# Reading an Antibody Interface Against an ABM Domain-Containing Protein

The target is an ABM domain-containing protein from Rikenellaceae.

Target sequence: MITIVARNVIREGKQEDFLKAVQPLIEASRAECGNVFYDLYEDVADSRAFCFIERWADEEAVAAHNASPHFRAWTAAKAEFVEAGTVARYRQR

Starting antibody, heavy-chain and light-chain variable domains: VH: EVQLQQSGAELVKAGASVKLSCPASGLDVLYNGIHWVKQRPEQGLEWIGRIIAIIGITKFDPKFQGKATITADTSSNTAYLQLSSLTSEDTAVYYCARMMKLYFDYWGQGTTLTVSS VL: DIQMTQSSSSFSVSLGDRVTITCKATEDISELAAWYQQKPGSAPRLLISGAYKLQTGVPSRFSGSGSGKDYTLSITSLQTEDVATYYCQQSVSSPTTFGGGTKLEIK

In silico complex, binder last:
């Protein structure tokens, strides 16, 4: 099991457009082979900070997700919405 | 409508190879994990392996390493299972199935393989 | 490997019965269990995913429960079309594994 935490700081005034733009990404990712969950969270203190928390069965499922058309479409659009971001990857102990 | 329309029954001699087909409609084999499952008469379900065509990677139960090969042809929207060096232990029904999340939500009707001496 | 064990290979049942089928995993599978129904001559059919989620088109007399290593499929008011073999499954760890099956037989 691989857990991914992808933090994104959204450009000022782009939050609503960001939320609309990522809905197809979320829906398609939740249907992928090997996806356990794919959820978006808003920071309780910073209205521009959002976090994807994802869990995948294995590295091959993550690689398939990264190659998917819905992820590639998001990657191509990301710069319009995201000012800064980090990705961290975890295994459950 | 999603369908996995498997090829018909096969009778093959021991020592030979066979290639079973799983044409898909209503889903794209390129973007969907296709798995293969073996069921011998009066026995349970045994996972063989799967292909993730978009990244060109397969994974197998170690018991089927060297026995099974799984491929996909995206132009015909078809997955294949090849079994080599057939023995009587390979006589079974073989299913292809689509995995959504961790679960098999669509199954082919199965192909019966009989291995004769 | 995670093994899935169904303690009963068959049950003798009557129409209208409440039937409970159990499955035990060798490791915690975090409620990521599935249940399949298979009738003679047919492919398995997904009934329940995520231990609890009834699939579209599956009658409401079917339900799933459990946590950790222990999972249950229940059928209330058994119908003739429910006479089948039932399998549990996990894909939390590769290889994907199934229980040995529990066959329902009419008395």
């Amino acid at each position: 099991m691989i857990t991914i935490v992808a933090r994104n700081v959204i450009r000022e005034g782009k939050q609503e457009d960001f939320l609309k733009a990522v809905q197809p990404l979320i829906e398609a990712s939740r249907a992928e082979c090997g996806n356990v969950f794919y959820d978006l969270y808003e920071d309780v203190a910073d209205s521009r900070a959002f976090c994807f928390i994802e869990r995948w069965a294995d590295e091959e499922a993550v690689a398939a997700h990264n190659a998917s058309p819905h992820f590639r479409a998001w990657t191509a659009a990301k710069a319009e919405f995201v000012e800064a971001g980090t990705v961290a990857r975890y295994r459950q102990r | 409508e999603v369908q996995l329309q498997q090829s018909g029954a096969e009778l093959v001699k021991a020592g030979a190879s066979v290639k079973l087909s799983c044409p898909a409609s209503g889903l794209d084999v390129l973007y969907n994990g296709i798995h293969w499952v073996k069921q011998r008469p009066e026995q349970g379900l045994e996972w063989i392996g799967r292909i993730i065509a978009i990244i060109g990677i397969t994974k197998f139960d170690p018991k089927f390493q060297g026995k099974a090969t799984i491929t996909a042809d995206t132009s015909s929207n078809t997955a294949y299972l090849q079994l080599s060096s057939l023995t009587s232990e390979d006589t079974a029904v073989y299913y292809c199935a689509r995995m959504m999340k961790l679960y098999f939500d669509y199954w082919g009707q199965g192909t019966t393989l009989t291995v004769s001496s | 490997d995670i093994q899935m064990t169904q303690s009963s290979s068959s049950f003798s049942v009557s129409l209208g019965d409440r039937v409970t089928i159990t499955c035990k995993a060798t490791e915690d599978i975090s409620e990521l269990a599935a249940w399949y129904q298979q009738k003679p001559g047919s492919a398995p059919r997904l009934l329940i995913s995520g231990a609890y989620k009834l699939q579209t088109g599956v009658p409401s007399r079917f339900s799933g429960s459990g946590s950790g290593k222990d999972y249950t499929l229940s059928i209330t008011s058994l119908q003739t079309e429910d006479v089948a073999t039932y399998y549990c499954q996990q894909s939390v760890s590769s290889p994907t594994t199934f229980g040995g099956g529990t066959k329902l037989e009419i008395k």

Structures and outcomes alike are computed: a structure prediction model's view of the interface decides each one, and no assay has tested them.

## Heavy-chain CDR-H1 and CDR-H2

### Step 1

Problem: The starting design is the first parent, with residues numbered sequentially along each chain. In CDR-H2, heavy-chain I55 rests against target E60, A63 and A64, while heavy-chain K59 forms salt bridges with target D58 and E60. What happens with I55F + K59R?

Solution: The predicted effect is strongly negative, and the parent stays as it is. The model settles on no trustworthy placement for either new side chain, so there are no new contacts to read. K59R keeps the positive charge, whereas I55F adds a bulky ring beside small alanines. Crowding is a plausible cause, but the pair was not separated.

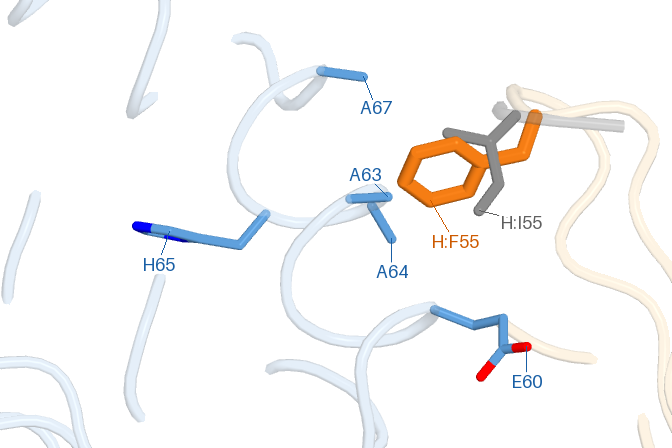
Heavy-chain I55F laid onto the earlier design's pose, with the old side chain gray, the new one orange and target residues including E60, A63 and A64 blue. Dashes in these pictures mark polar contacts in a single prediction; the text counts only contacts that most of the models share.

### Step 2

Problem: Heavy-chain Y31, in CDR-H1, lies on target P69. Heavy-chain I57, in CDR-H2, lies against target E60. Can the interface accept Y31I + I57E?

Solution: This is a much poorer predicted binder, and the parent is kept. Again the new side chains have no reliable position. I57E brings a negative charge to a spot next to the negative E60, so repulsion probably contributes. Y31I also gives up an aromatic ring, and the two effects cannot be told apart.

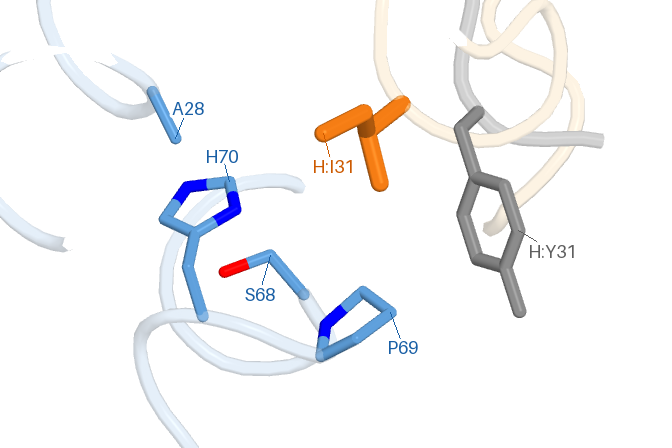
Heavy-chain Y31I, shown with target residues including S68, P69 and H70.

## Heavy-chain CDR-H3 and its surroundings

### Step 3

Problem: Heavy-chain K101, in CDR-H3, is the busiest residue of the parent. Its backbone hydrogen-bonds with the backbone of target E32 and G34, and its side chain hydrogen-bonds to the R30 backbone and to N35. Heavy-chain Y31 still covers target P69, and light-chain Q55, in CDR-L2, has no steady contact with the target. What does Y31D + K101R + light-chain Q55H do?

Solution: The mutations are expected to reduce affinity, and the parent remains. D31 now only grazes P69. R101 keeps the backbone pairing and reaches the V36 backbone with its side chain, but its links to R30 and N35 are gone. H55 still makes no steady contact. The smaller, charged D31 probably covers the proline less well than tyrosine does, though K101R may matter as much.

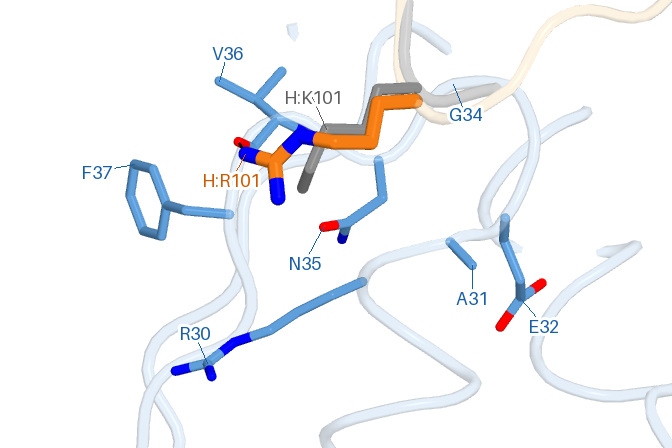
Heavy-chain K101R, shown with target residues including R30, E32, G34, N35 and V36.

### Step 4

Problem: Now consider four arginines at once: Y31R + G33R + I57R + light-chain V92R. In the parent, heavy-chain Y31 touches target P69, G33 in CDR-H1 just brushes C33, I57 meets E60, and light-chain V92 in CDR-L3 rests on M1. Is extra positive charge helpful here?

Solution: The combination is computed to be highly unfavorable, so the parent does not change. None of the four arginines is placed with confidence. An arginine near E60 might look attractive on charge alone, but these long, charged side chains replace smaller or less polar ones, and the interface probably cannot fit them all. Which one does the most harm is unknown.

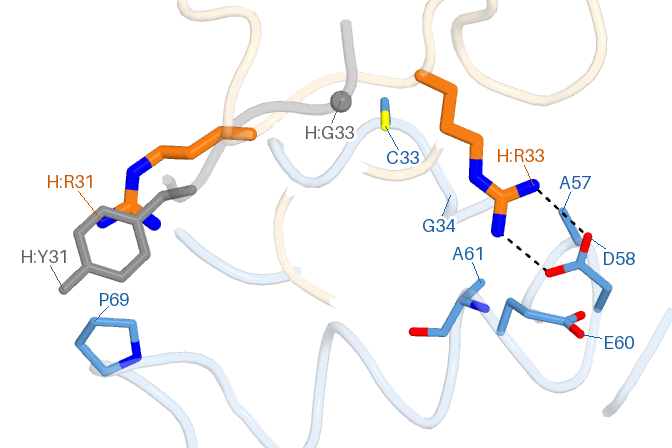
Heavy-chain G33R and Y31R, shown with target residues including C33, E60, A61 and P69.

### Step 5

Problem: Heavy-chain K101 returns to the question, this time shortened, as light-chain V92 on target M1 grows slightly: K101S + light-chain V92L. How much of K101's work can serine do?

Solution: The result is a poorer predicted binder, and the parent carries on. S101 keeps the backbone pairing with E32 and G34, and its side chain hydrogen-bonds to the N35 backbone, but contact with R30 is lost. L92 touches M1 only lightly, while heavy-chain H35 gains packing on C33. Serine is short and uncharged, so it likely cannot replace lysine's reach.

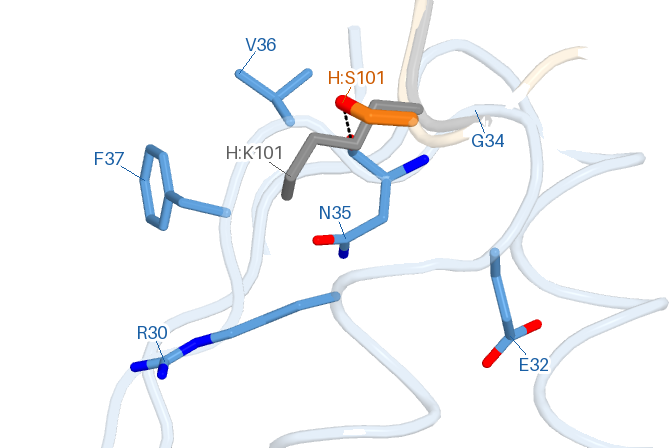
Heavy-chain K101S, shown with target residues including R30, E32, G34 and N35.

### Step 6

Problem: Next door in CDR-H3, heavy-chain M100 sits against target A31, and light-chain V92 rests on M1. What follows from M100K + light-chain V92I?

Solution: The predicted effect is positive, and both mutations pass into the new parent. K100 still packs against A31, I92 makes a lighter contact with M1, and the neighboring K101 gains a side-chain hydrogen bond to the V36 backbone. That bond may help, but the contacts do not show which mutation is responsible.

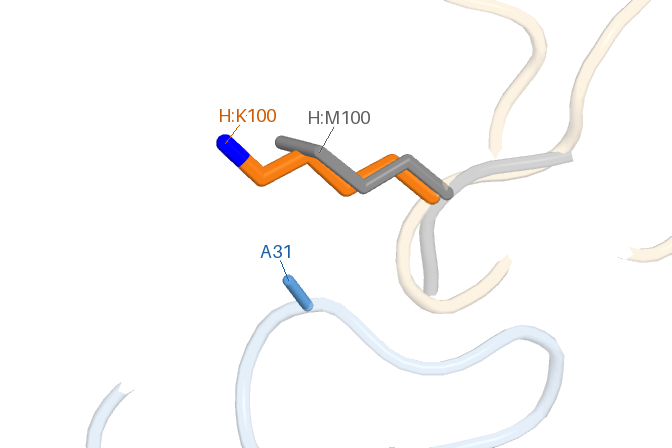
Heavy-chain M100K, shown with target residue A31.

### Step 7

Problem: In the new parent, heavy-chain L102, at the far side of K101, packs against target G34 and V36, and heavy-chain Y31 still covers P69. What do Y31F + L102D change?

Solution: Affinity is expected to fall sharply, so the parent holds. Neither new side chain has a dependable position. Y31F removes only a hydroxyl group, while L102D puts a negative charge where a nonpolar side chain had met V36. The second change looks the more disruptive, but that is an inference from chemistry, not something the step isolates.

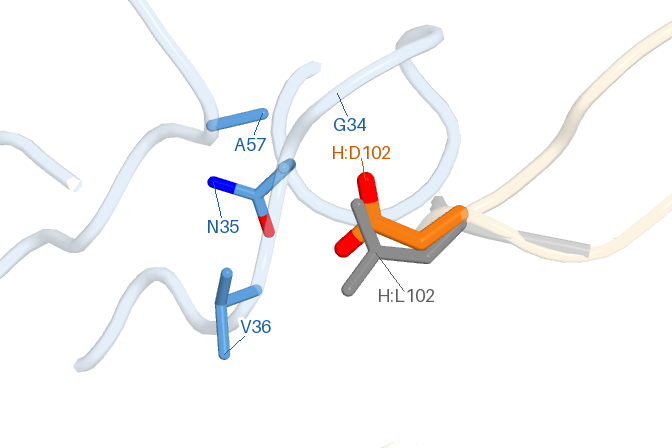
Heavy-chain L102D laid onto the earlier design's pose, with target residues including G34, N35 and V36.

### Step 8

Problem: Two loops change together in I52N + I55W + K100Y + L102M. In the parent, heavy-chain I52 lies on target E60, I55 on E60 and A63, K100 on A31, and L102 on G34 and V36. Can all four be exchanged?

Solution: The set is computed to be strongly unfavorable, and the parent is retained. The model gives no firm position for any of the four. I52N trades a nonpolar side chain for a polar one and I55W adds considerable bulk, so a poor fit in CDR-H2 is likely, but no single mutation can be blamed.

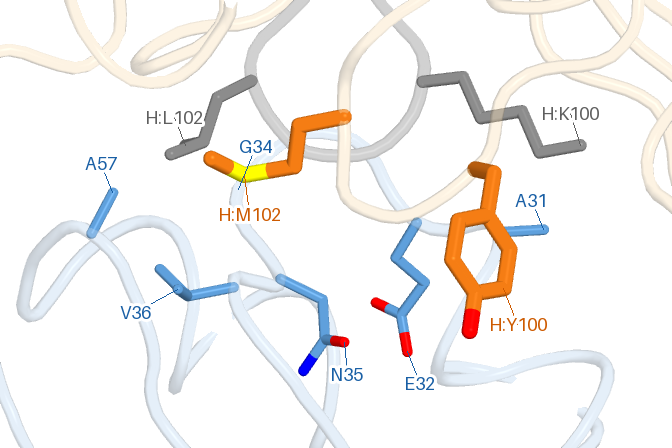
Heavy-chain L102M and K100Y, shown with target residues including A31, G34 and V36.

### Step 9

Problem: A gentler test is L102I + light-chain S91T. Heavy-chain L102 packs against target G34 and V36, and light-chain S91, in CDR-L3, only skims M1. Does the interface notice?

Solution: The predicted effect is neutral, and the parent stays in place. I102 packs against the same G34 and V36, and T91 skims M1 just as serine did. Leucine and isoleucine are both nonpolar and alike in size, which fits the lack of change.

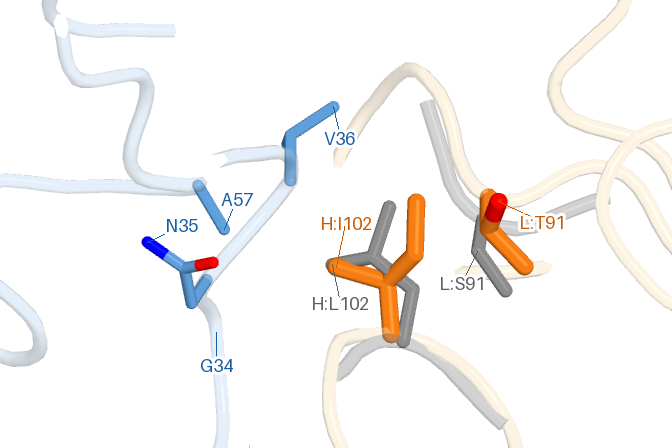
Heavy-chain L102I and light-chain S91T, shown with target residues including G34, N35 and V36.

## Heavy-chain CDR-H2 and the light-chain edge

### Step 10

Problem: Heavy-chain G33 barely meets target C33, I55 packs on E60 and A63, and light-chain S91 skims M1. Would filling one spot and trimming two others, with G33W + I55V + light-chain S91A, improve the fit?

Solution: This is a far poorer predicted binder, and the parent is unchanged. W33 does pack on C33, G34 and A61, yet heavy-chain M99 loses its own packing on C33. V55 keeps A63 but not E60, and A91 still skims M1. The large tryptophan may be taking space that M99 had used, so added contact need not mean a better interface.

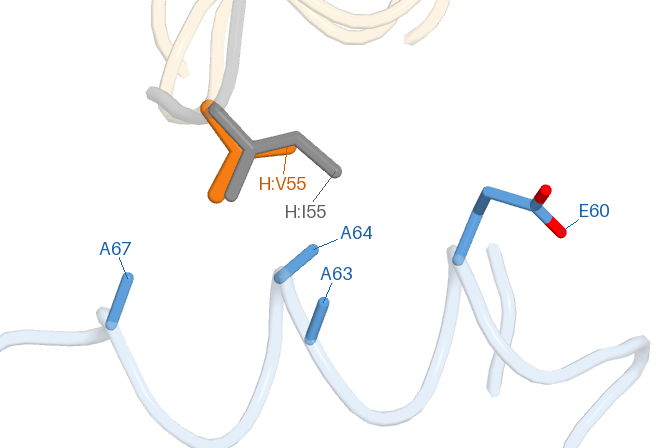
Heavy-chain I55V, shown with target residues including E60, A63, A64 and A67.

### Step 11

Problem: Heavy-chain I54 packs on target A64 and A67, beside I55 on E60 and A63. Light-chain S30, in CDR-L1, has no steady contact. What comes of I54N + I55L + light-chain S30E?

Solution: The trio is computed to be favorable, and all three mutations enter the new parent. L55 packs on A63 and A64, and light-chain E30 forms a salt bridge with target R55. Heavy-chain R50 also gains a salt bridge with E60, and I52 gains packing on A64. N54, by contrast, only grazes A64 and A67. The new pairing of opposite charges at R55 is a likely benefit, though the step does not isolate it.

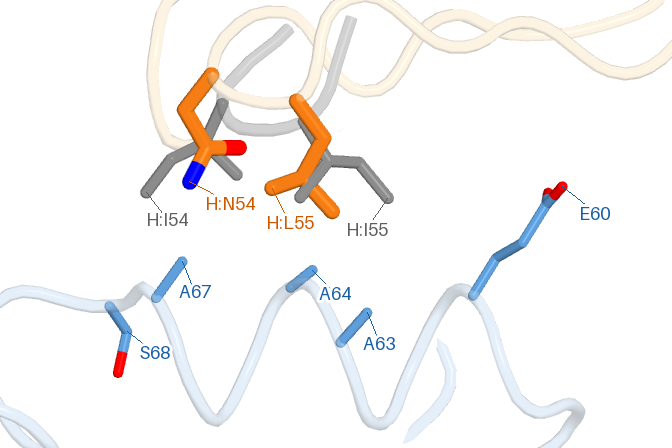
Heavy-chain I55L and I54N, shown with target residues including E60, A63, A64 and A67.

### Step 12

Problem: In this parent, heavy-chain R50, in CDR-H2, forms a salt bridge with target E60, Y31 covers P69, and L55 packs on A63 and A64. What is the effect of Y31W + R50S + L55I?

Solution: The predicted effect is strongly negative, and the parent survives intact. W31 still covers P69 and I55 still packs on both alanines, but S50 has no steady contact. N54 gains a side-chain hydrogen bond to the A64 backbone, while K101 loses its backbone pairing with G34. Losing the positive charge opposite E60 is the clearest likely cost, although three mutations arrived together.

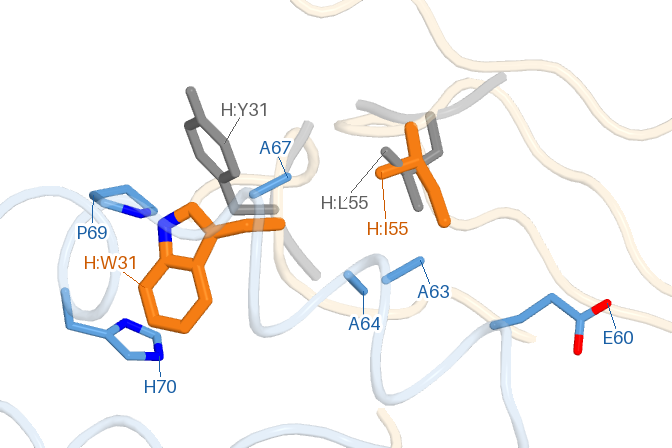
Heavy-chain L55I and Y31W, shown with target residues including A63, A64 and P69.

### Step 13

Problem: Heavy-chain I52 packs on target E60 and A64, N54 grazes A64 and A67, and K101 holds the backbones of R30, E32, G34 and V36 as well as N35. How does I52K + N54M + K101R fare?

Solution: Affinity is expected to drop a great deal, so the parent is kept. K52 hydrogen-bonds to the C33 backbone but loses A64, and M54 packs on A64, A67 and S68. R101 keeps most of lysine's bonds but loses the one to N35, and its charge sits close to the like charge of R30. Repulsion there may contribute, but the gains and losses do not fully explain so large a drop.

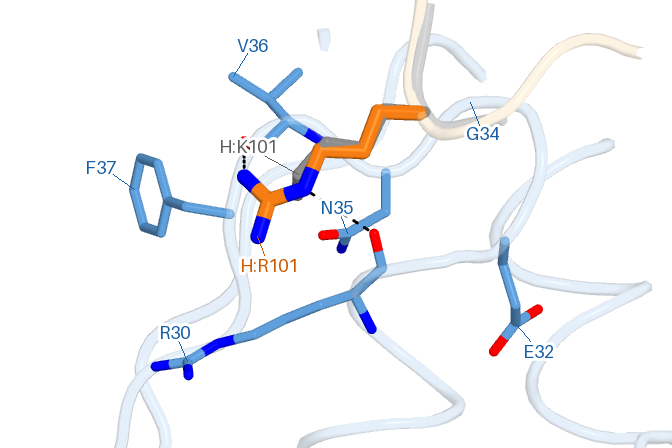
Heavy-chain K101R, shown with target residues including R30, E32, G34, N35 and V36.

### Step 14

Problem: Suppose the middle of CDR-H2 turns more nonpolar: I52F + N54I + I57V + light-chain I92V. In the parent, heavy-chain I52 touches target E60 and A64, N54 grazes A64 and A67, I57 packs on E60, and light-chain I92 grazes M1. Does this suit the helix?

Solution: The combination is a better predicted binder, and all four mutations join the new parent. F52 spreads over C33, E60, A61 and A64, and I54 packs firmly on A64 and A67. V57 keeps E60, and V92 still grazes M1. Heavy-chain H35 also gains packing on C33. Larger nonpolar cover over the alanines is a reasonable explanation, shared between F52 and I54.

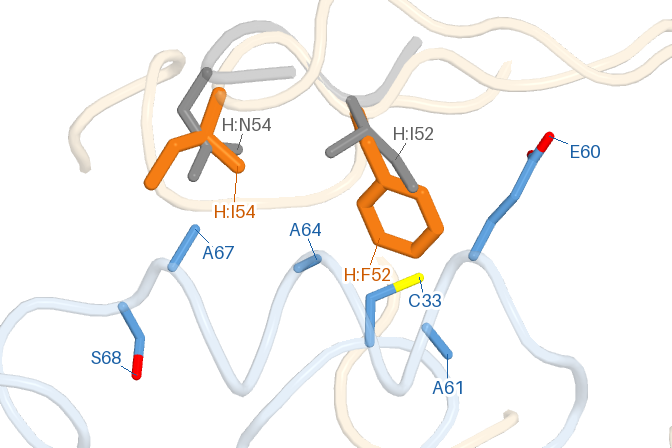
Heavy-chain I52F and N54I, shown with target residues including C33, E60, A61, A64 and A67.

### Step 15

Problem: Heavy-chain R50 now forms salt bridges with both target D58 and E60, L102 packs on G34 and V36, and light-chain E30 pairs with R55. Can closely related residues stand in, as R50Q + L102I + light-chain E30D?

Solution: The swap is computed to be unfavorable, and the parent stands. Q50 merely brushes C33, and I102 keeps G34 but loses V36. D30 preserves the salt bridge with R55, and heavy-chain K59 picks up one with E60. Glutamine has no charge to offer D58 and E60, which is probably part of the loss.

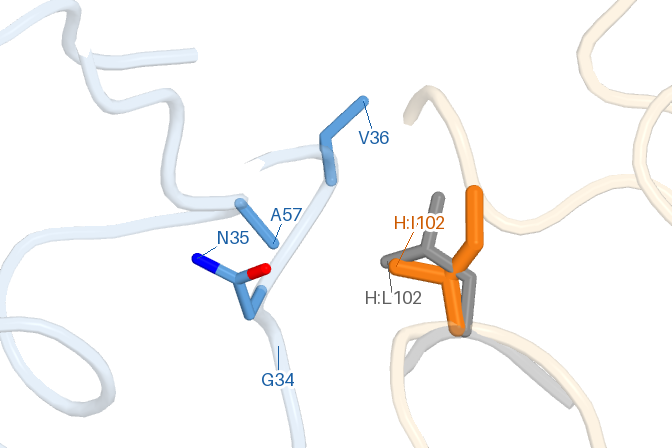
Heavy-chain L102I, shown with target residues including G34, N35 and V36.

### Step 16

Problem: Heavy-chain Y31 covers target P69, G33 brushes C33, F52 packs on C33, E60, A61 and A64, and L55 packs on A63 and A64. What if they become Y31T + G33A + F52Y + L55Y?

Solution: The predicted effect is strongly negative, and the parent is not replaced. No new side chain is placed reliably. The two new tyrosines bring polar hydroxyls to a largely nonpolar patch, and L55Y adds bulk, so a poorer fit there is plausible. The four contributions remain tangled.

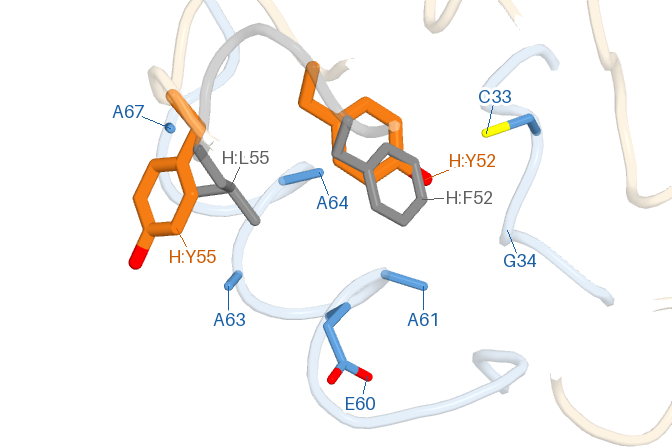
Heavy-chain F52Y and L55Y, shown with target residues including C33, A61, A63 and A64.

## What this target wants from a binder

The best design is the parent that came out of step 14, a far better predicted binder than the start. It differs by heavy-chain I52F, I55L, I57V and M100K, and light-chain S30E.

Final design: VH: EVQLQQSGAELVKAGASVKLSCPASGLDVLYNGIHWVKQRPEQGLEWIGRIFAILGVTKFDPKFQGKATITADTSSNTAYLQLSSLTSEDTAVYYCARMKKLYFDYWGQGTTLTVSS VL: DIQMTQSSSSFSVSLGDRVTITCKATEDIEELAAWYQQKPGSAPRLLISGAYKLQTGVPSRFSGSGSGKDYTLSITSLQTEDVATYYCQQSVSSPTTFGGGTKLEIK

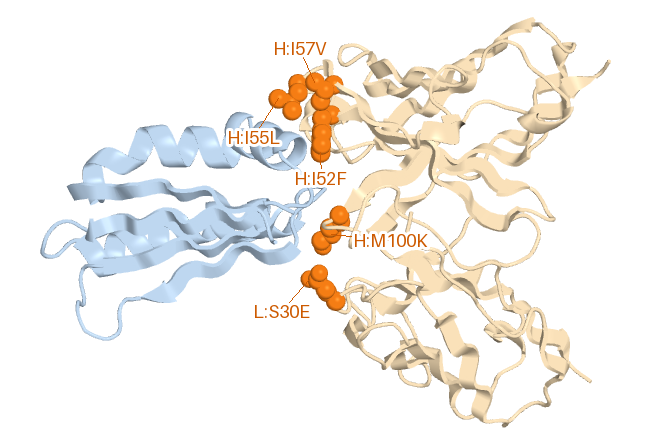
The whole final complex, with the target pale blue, the binder pale orange and the side chains that differ from the start as orange spheres.

The predictions favor nonpolar side chains of the right size over the target's alanine-rich helix: phenylalanine at heavy-chain 52, isoleucine at 54 and leucine at 55. Position 54 is not strict, since asparagine also appears in an improving step. At 55, phenylalanine, tryptophan, tyrosine and valine appear only in losing combinations. At 57, valine or isoleucine suits E60, while glutamate and arginine both come with large losses.

Charge belongs at particular places. Heavy-chain R50 faces D58 and E60, and both uncharged replacements come with losses. K59 faces the same acids. On the light chain, an acidic residue at 30 can pair with R55.

In CDR-H3, the predictions favor lysine at 101, since arginine and serine accompany only losses. Leucine suits 102, with isoleucine a near match in one step, and lysine at 100 is a good choice.

In CDR-H1, keep Y31 on P69 and glycine at 33: every replacement tried at either position sits in a losing combination. Avoid bulk at 33 above all. Most of these mutations were tested in company, so each lesson is a lead for single-mutation tests, not a settled rule.